The starting design was a 63-residue minibinder set against an inosine/uridine-preferring nucleoside hydrolase domain-containing protein from Eubacteriales. All structures and binding effects described here were computed, not measured.

Target sequence: MFLIWLGGHSFLSKDNKEFNFKQDIQAVRTVFESKVKLTIIPCKNVASNLRTSIYELEHFLKGKSELCDYLCQRFYNDRIYGIKERRVIWDISVIAYMVNKEWFETEEISCPNINDDTSYETTENNHNITVVNYLNVDKIYKDLFKKLGEN

Starting design: EMEELTIETAEEKLKELMESDDESVFNQILAVAGIIEVLKERNIEIRAKLNPGGSMIIEAEEE

Predicted complex (target, then binder):
């Protein structure tokens, strides 16, 4: 059994200001304290590199299936972003790590303590966890588009 | 808070997400579609929590 967690803007950020964050802190502590085999994929500077564009999606997916056409259309119609803007597809990082760990570079660290202000406190006294520090965007997207377009 | 995803429940989740007018769910739609492909390829139990706006947790056990 292993656990993969996408989270990490909280590694470097102290911007949590809402009541809901206190519940999020306890959930994070529960995961870290569980001693399950844990891999963290940081959002900032790691998962944030997973950018794609409508042009890329259409090139690989358009016409391949009803789902693929839906994905292209949904991406195109999104009013949060302009048509030409790339966007980050954060959550696929977790699936990609599960599919092939060779697309990632990792390091082992002692599990940090979590301060009440949501910051991490580094230590050498806890069990080890895995942290991703690099992912191969091209290989991840190539595999994803192949799986979606050929199935 | 964590859901077990089988091919059937993941397909139901995908349909639910595709019916949403919320423009922020695209990442989850793509992630659930990817999970379905993994479930077709591997004998694996997957449990997931999908949060809008970027945090995702997967717990997996391969048989």
């Amino acid at each position: 059994m292993f656990l993969i967690w996408l989270g990490g803007h909280s590694f470097l950020s102290k911007d949590n200001k809402e009541f809901n964050f206190k519940q999020d802190i306890q959930a994070v502590r529960t995961v870290f304290e569980s001693k399950v085999k844990l891999t963290i994929i940081p959002c900032k500077n790691v998962a944030s590199n997973l950018r794609t564009s409508i042009y890329e999606l259409e090139h690989f997916l358009k016409g391949k299936s009803e789902l693929c056409d839906y994905l292209c259309q949904r991406f195109y119609n999104d009013r949060i972003y302009g048509i030409k803007e790339r966007r980050v597809i954060w959550d696929i990082s977790v699936i990609a790590y599960m599919v092939n760990k060779e697309w990632f570079e990792t390091e082992e660290i002692s599990c940090p303590n979590i301060n009440d202000d949501t910051s991490y406190e580094t230590t050498e006294n806890n069990h080890n966890i895995t942290v991703v520090n690099y992912l191969n965007v091209d290989k991840i997207y190539k595999d994803l588009f192949k799986k979606l377009g050929e199935n | 808070e964590m859901e077990e995803l089988t091919i059937e429940t993941a397909e139901e989740k995908l349909k639910e997400l595709m019916e949403s007018d919320d423009e922020s769910v695209f990442n989850q739609i793509l992630a659930v579609a990817g999970i379905i492909e993994v479930l077709k390829e591997r004998n694996i139990e997957i449990r997931a929590k999908l949060n809008p706006g970027g945090s995702m947790i997967i717990e997996a056990e391969e048989e």

The binder's second helix laid Phe26 and Leu30 against a hydrophobic patch formed by target Leu71, Phe75, Ile89 and Ile92, while its first helix touched target Leu67 and Tyr70. Its second strand paired with the target's first, with backbone hydrogen bonds from binder Met56, Ile58 and Ala60 to target Leu6, Ile4 and Phe2.

The first candidate changed methionine 18 to leucine, leucine 30 to lysine and isoleucine 57 to leucine, and was predicted to bind far more weakly than the starting design. No reliable binding arrangement emerged, so there were no new contacts to inspect. Leu30 had nestled among target Leu71, Ile89, Ile92 and Leu144. Burying a charged lysine there was a plausible cause, though the edits were not separated.

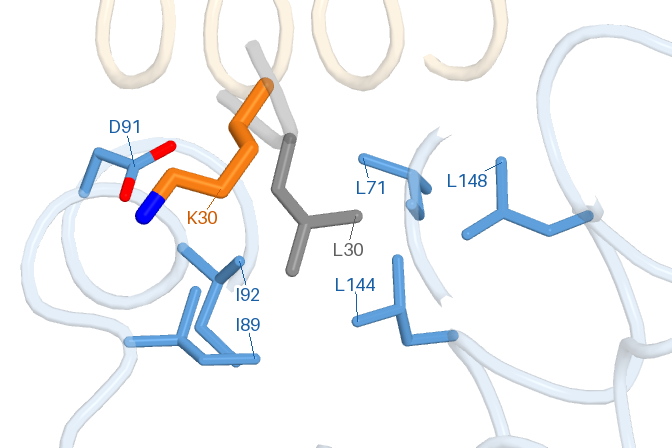
Leucine 30 to lysine near target Leu71, Ile89, Ile92 and Leu144, with the old side chain gray, the new one orange and target residues blue. Only one of the repeated predictions is pictured each time, with dashes for its possible hydrogen bonds; the text follows the consensus of the predictions, so the two can differ.

Changing serine 24 to isoleucine, in the second helix, left predicted binding about the same. Neither residue kept a consistent contact with the target, so the added hydrophobic surface apparently had nothing to cover.

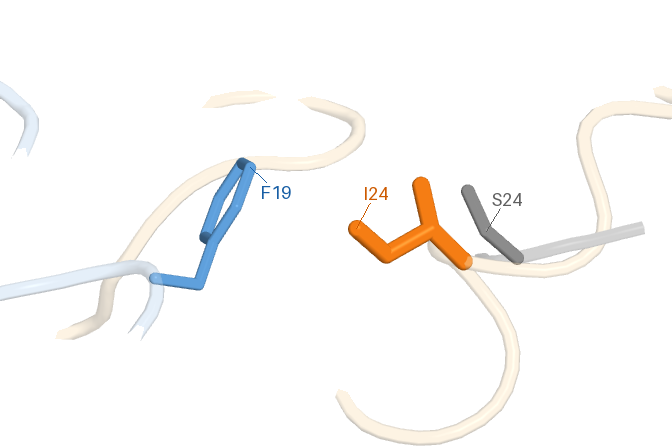
Serine 24 to isoleucine, with target Phe19.

Glutamate 23 to arginine, near the start of that helix, made no clear difference to predicted stability. The edit removed a like-charge pairing with target Asp78, but also gave up hydrogen bonds to the backbone of target Arg79 and Ile80. Arginine lay against target Asp78, Tyr81 and Ile83 instead, and the gains and losses may have cancelled.

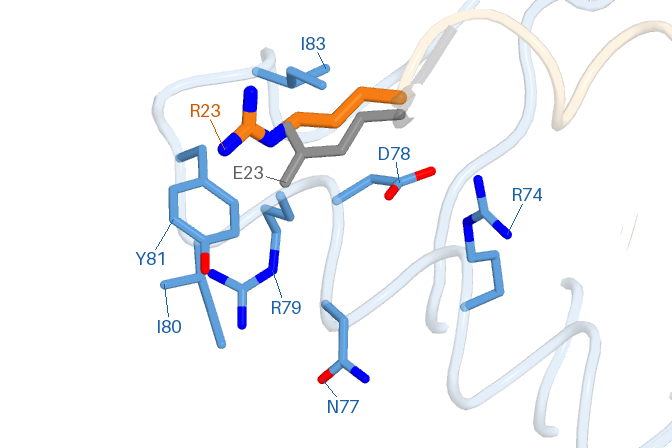
Glutamate 23 to arginine, with target Asp78, Arg79, Ile80, Tyr81 and Ile83.

With aspartate 21 changed to asparagine, predicted binding was essentially unchanged. Both versions of this loop residue only grazed target Arg74, suggesting that the negative charge had contributed little.

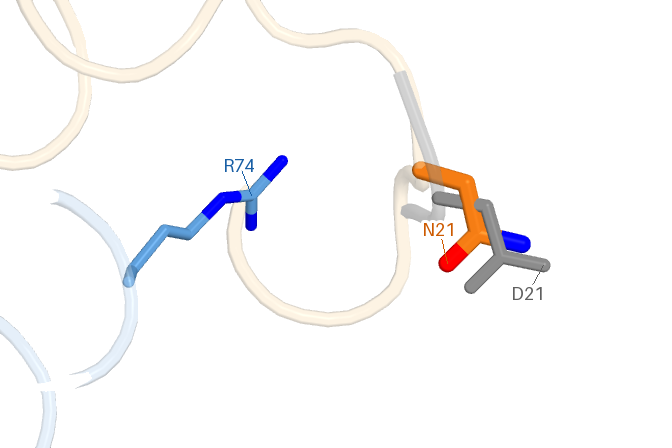
Aspartate 21 to asparagine, with target Arg74.

Isoleucine 58 to methionine was predicted to bind about as tightly as the starting design. The strand kept its backbone bond to target Ile4, and the flexible methionine reached target Ile95 as well as Val94 and Met98. Neighboring binder Ile57 lost touch with target Leu3, perhaps offsetting the gain.

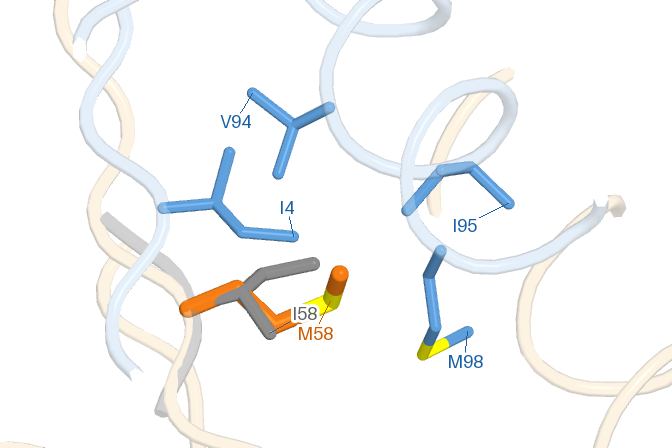
Isoleucine 58 to methionine, with target Ile4, Val94, Ile95 and Met98.

Further along the strand, alanine 60 to isoleucine had little effect on predicted binding. The larger side chain added target Ile4 and Met98 to the existing contact with Phe2. There was evidently room for it, but filling that room brought no clear benefit, and the starting design remained the current lead.

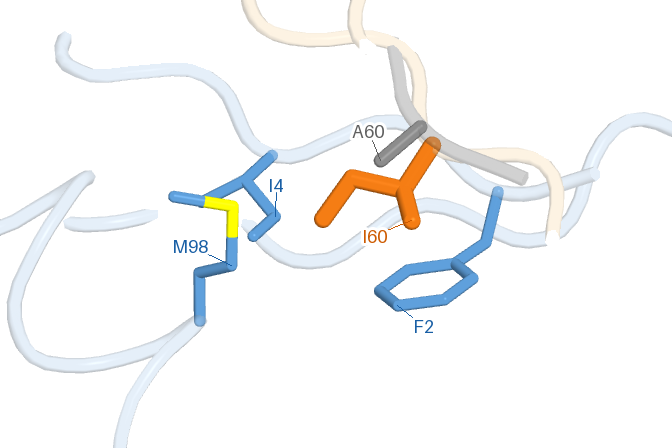
Alanine 60 to isoleucine, with target Phe2, Ile4 and Met98.

Glycine 34 to tyrosine, in the middle of the second helix, was predicted to stabilize the complex. Glycine had only brushed target Ile95. Tyrosine reached target Ile92, Ile95, Leu144 and Lys147 and hydrogen-bonded to Asp143. It probably filled a vacant hollow, with its ring covering nonpolar surface and its hydroxyl meeting the polar rim. Replacing glycine may also have steadied the helix. This candidate became the current lead.

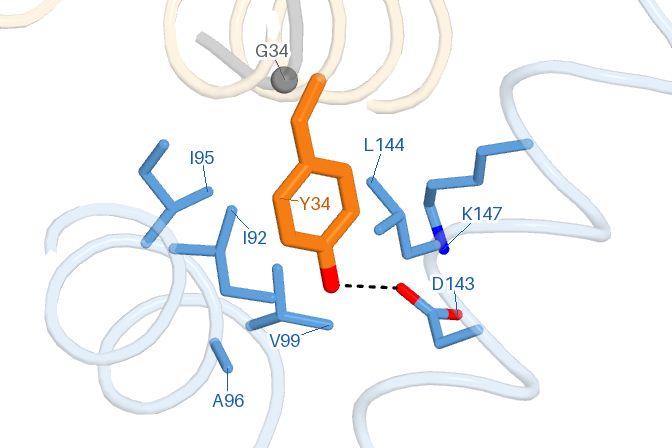
Glycine 34 to tyrosine, with target Ile92, Ile95, Asp143, Leu144 and Lys147.

The next candidate combined leucine 14 to phenylalanine, phenylalanine 26 to isoleucine and glutamate 37 to methionine, and was predicted to destabilize the complex severely. Positions 14 and 37 kept their target neighbors, but Ile26 lost target Leu71 and Ile89, retaining only Arg74 and Phe75. Removing the aromatic ring may have left the hydrophobic patch underfilled, although the other edits could have contributed.

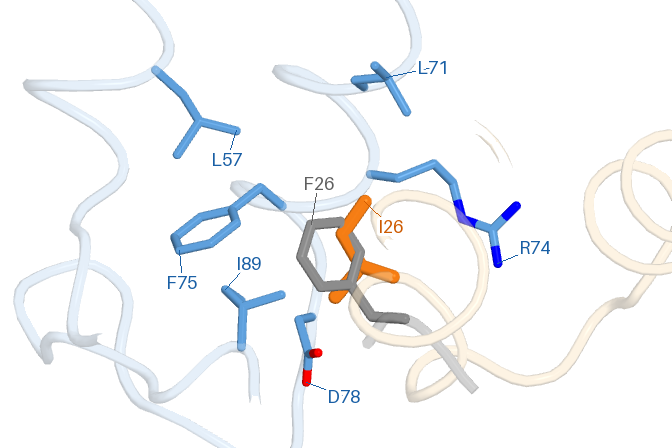
Phenylalanine 26 to isoleucine, with target Leu71, Arg74, Phe75 and Ile89.

Alanine 60 to valine was predicted to bind much like the current lead. Valine preserved the backbone bond to target Phe2 and added contact with Met98, while binder Ser55 lost its hold on target Trp5. As with isoleucine, extra bulk here gave no net advantage.

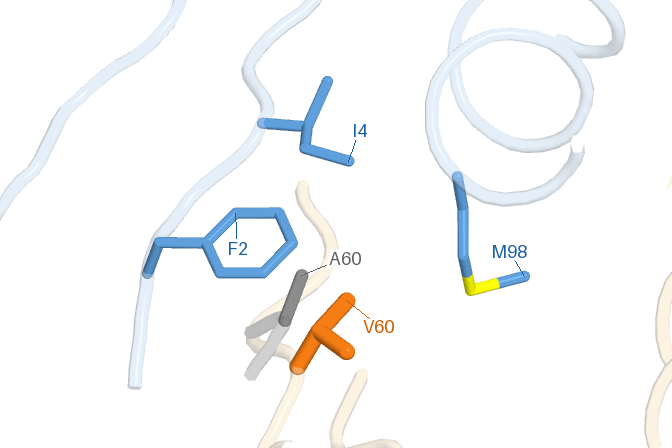
Alanine 60 to valine, with target Phe2, Ile4 and Met98.

Predicted stability also held steady when isoleucine 58 was changed to leucine. The side chain stayed against target Val94 and traded Ile95 for Met98, with the backbone bond intact. Together with the methionine result, this suggested that hydrophobic character suited the position and exact shape mattered little.

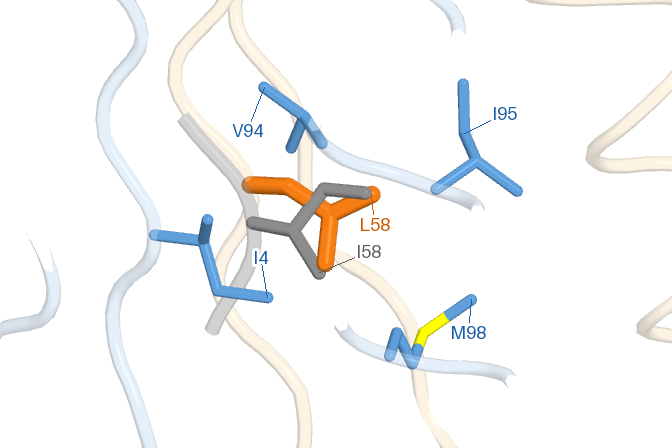
Isoleucine 58 to leucine, with target Ile4, Val94, Ile95 and Met98.

Alanine 31 to histidine, in the second helix, was predicted to weaken binding. Alanine had rested against target Asp91, and histidine added a hydrogen bond to that residue's backbone. Elsewhere, binder Glu23, Arg42 and Ser55 lost contacts with target Ile80, Val99 and Trp5, respectively. The larger ring may have nudged the binder out of its best fit.

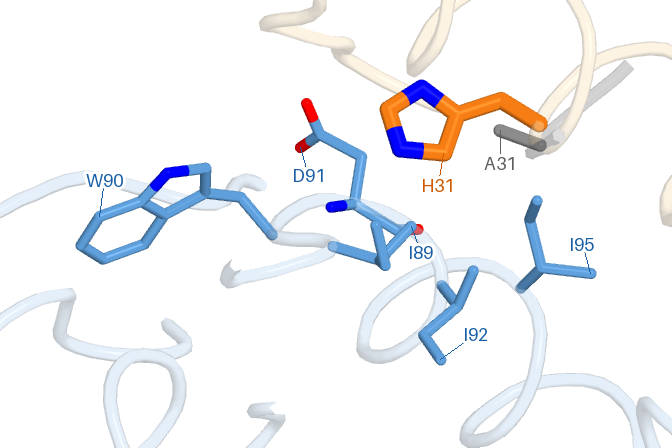
Alanine 31 to histidine, with target Ile89, Trp90, Asp91 and Ile92.

A candidate carrying isoleucine 35 to methionine, glutamate 41 to glutamine and glutamate 62 to lysine was predicted to bind more weakly. Met35 added target Met98 to its contact with Ile95. However, neutral Gln41 could not keep the salt bridge to target Lys147, and Lys62 lost both the contact with target Met1 and the salt bridge to target Lys37. The lost charge pairs were a likely cause, though neither was tested alone.

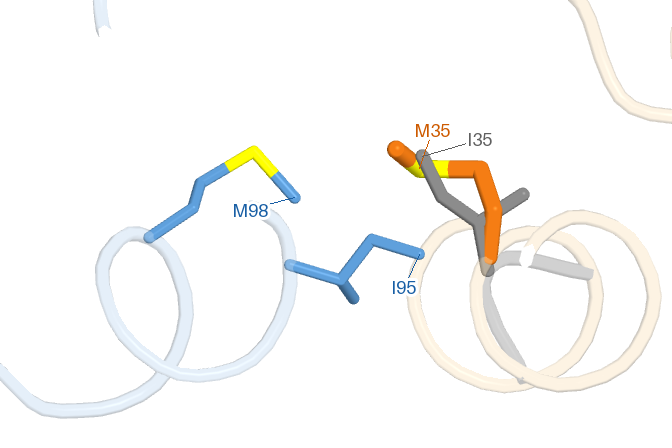
Isoleucine 35 to methionine, with target Ile95 and Met98.

Glycine 54 to proline, serine 55 to threonine and isoleucine 57 to leucine were together predicted to tighten binding. In the loop before the second strand, Pro54 met target Trp90, whereas glycine had only skimmed the surface nearby. Thr55 kept the hydrogen bond to target Trp5 and added one to the backbone of Leu6, while Leu57 retained target Leu3 and Trp5. A stiffer, better-anchored entry into the strand could explain the gain, but no single edit could be credited. All three were carried forward in the current lead.

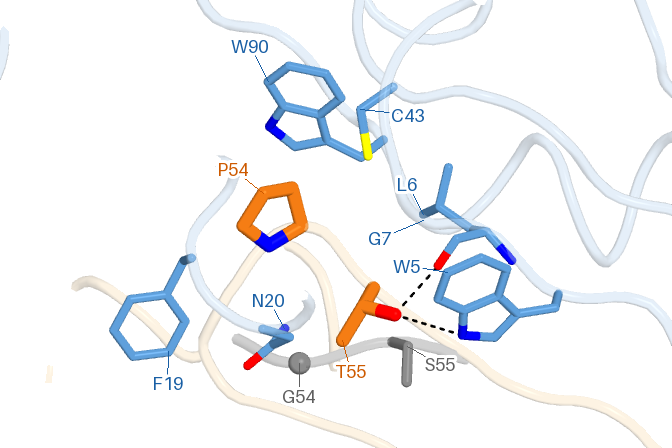
Serine 55 to threonine and glycine 54 to proline, with target Trp5, Leu6, Asn20 and Trp90.

Combining valine 38 to aspartate, isoleucine 44 to phenylalanine and glycine 53 to leucine was predicted to destabilize the complex greatly. Asp38 formed a salt bridge with target Lys147, but put a charge beside nonpolar Val99. Phe44 lost the contact that isoleucine had made with target Met98, Leu53 found no lasting partner, and binder Pro54 left target Trp90. Any of these changes might have outweighed the new salt bridge.

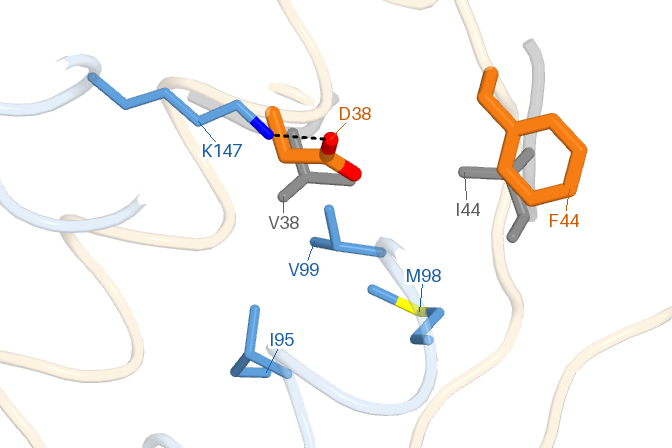
Valine 38 to aspartate and isoleucine 44 to phenylalanine, with target Ile95, Met98, Val99 and Lys147.

Asparagine 27 to serine was predicted to bind more weakly than the current lead. This helix position exchanged a hydrogen bond to the backbone of target Val88 for bonds to Trp90 and Asp91, while binder Leu30 lost target Ile92. The shorter side chain may have shifted the helix at the expense of hydrophobic contact.

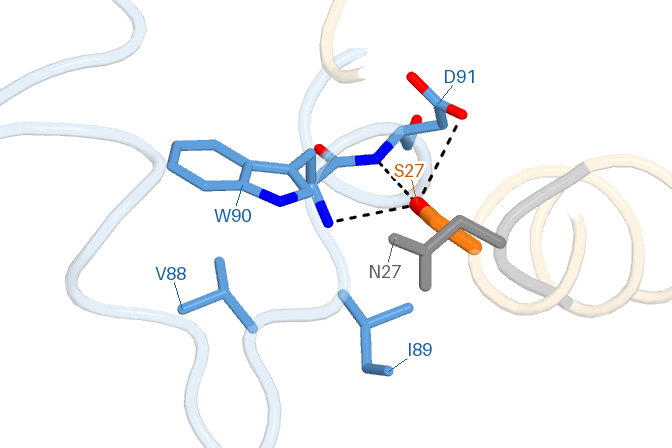
Asparagine 27 to serine, with target Val88, Ile89, Trp90 and Asp91.

For isoleucine 29 to phenylalanine, the prediction was a much less stable complex. Isoleucine had touched target Tyr70, and the ring also reached Leu67 and Leu71, while binder Leu30 moved from target Ile92 to Leu144. Crowding between the helices was possible, but the contacts did not explain so large a loss.

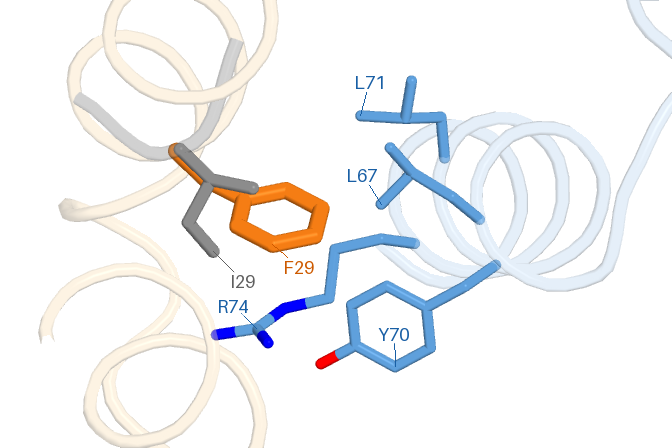
Isoleucine 29 to phenylalanine, with target Leu67, Tyr70, Leu71 and Arg74.

Glutamate 23 to proline, glycine 53 to aspartate and alanine 60 to valine were jointly predicted to destabilize the complex. Pro23 gave up glutamate's salt bridge and hydrogen bond to target Arg79, Asp53 made no consistent contact, and Val60 again reached target Met98. Valine had been neutral in an earlier lead, and arginine had replaced Glu23 without penalty. That pointed tentatively to proline's backbone constraint or the loss of a flexible glycine.

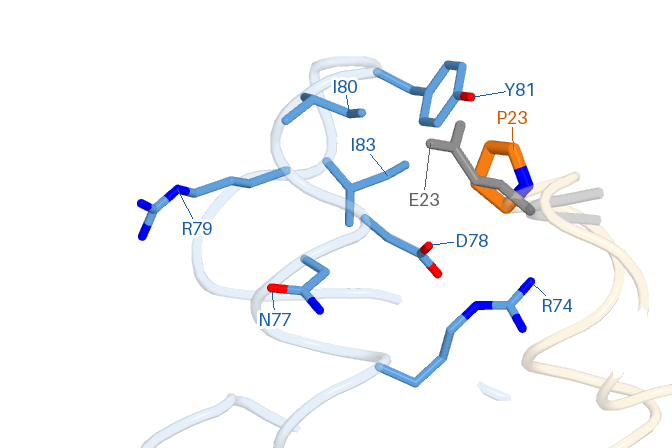
Glutamate 23 to proline, with target Asp78, Arg79 and Tyr81.

The best design overall carried glycine 34 to tyrosine, glycine 54 to proline, serine 55 to threonine and isoleucine 57 to leucine. It was predicted to bind far more tightly than the starting design, with a confidently modelled interface.

Final design: EMEELTIETAEEKLKELMESDDESVFNQILAVAYIIEVLKERNIEIRAKLNPGPTMLIEAEEE

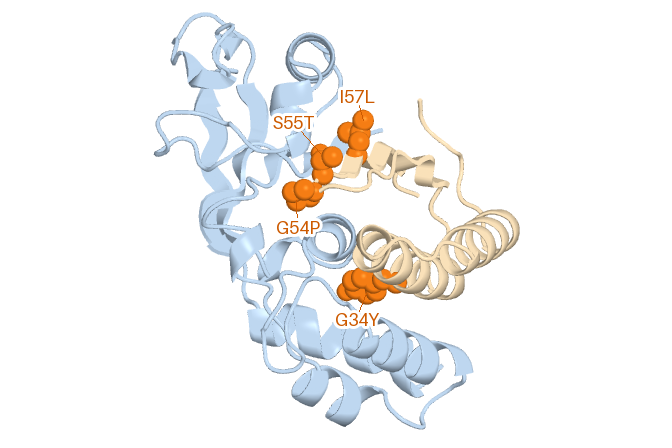
The whole final complex, with the target pale blue, the binder pale orange and side chains that differ from the start as orange spheres.

The predictions favored a binder that covered the target's hydrophobic face with a helix and paired with its first strand. The clearest preference was for tyrosine at binder position 34, lying against target Ile92, Ile95 and Leu144 and bonding to Asp143. The favored helix also kept aromatic Phe26, aliphatic Ile29 and Leu30, Asn27 and a small Ala31. Glu41 paired with target Lys147, although its value, like that of Phe26 and Leu30, was inferred from combined edits.

In the strand, the favored arrangement was Pro54, Thr55 and Leu57 together, with backbone bonds from positions 56, 58 and 60. Positions 58 and 60 accepted several hydrophobic side chains, while the edits at 21 and 24 made little difference.

The predictions argued against histidine at 31, phenylalanine at 29 and serine at 27, each of which added contacts yet weakened modelled binding. Less directly, they argued against placing charge at 30 or 38, giving up the salt bridges to target lysines, and replacing Gly53. Added contacts appeared most useful where they filled empty space without disturbing the rest of the interface.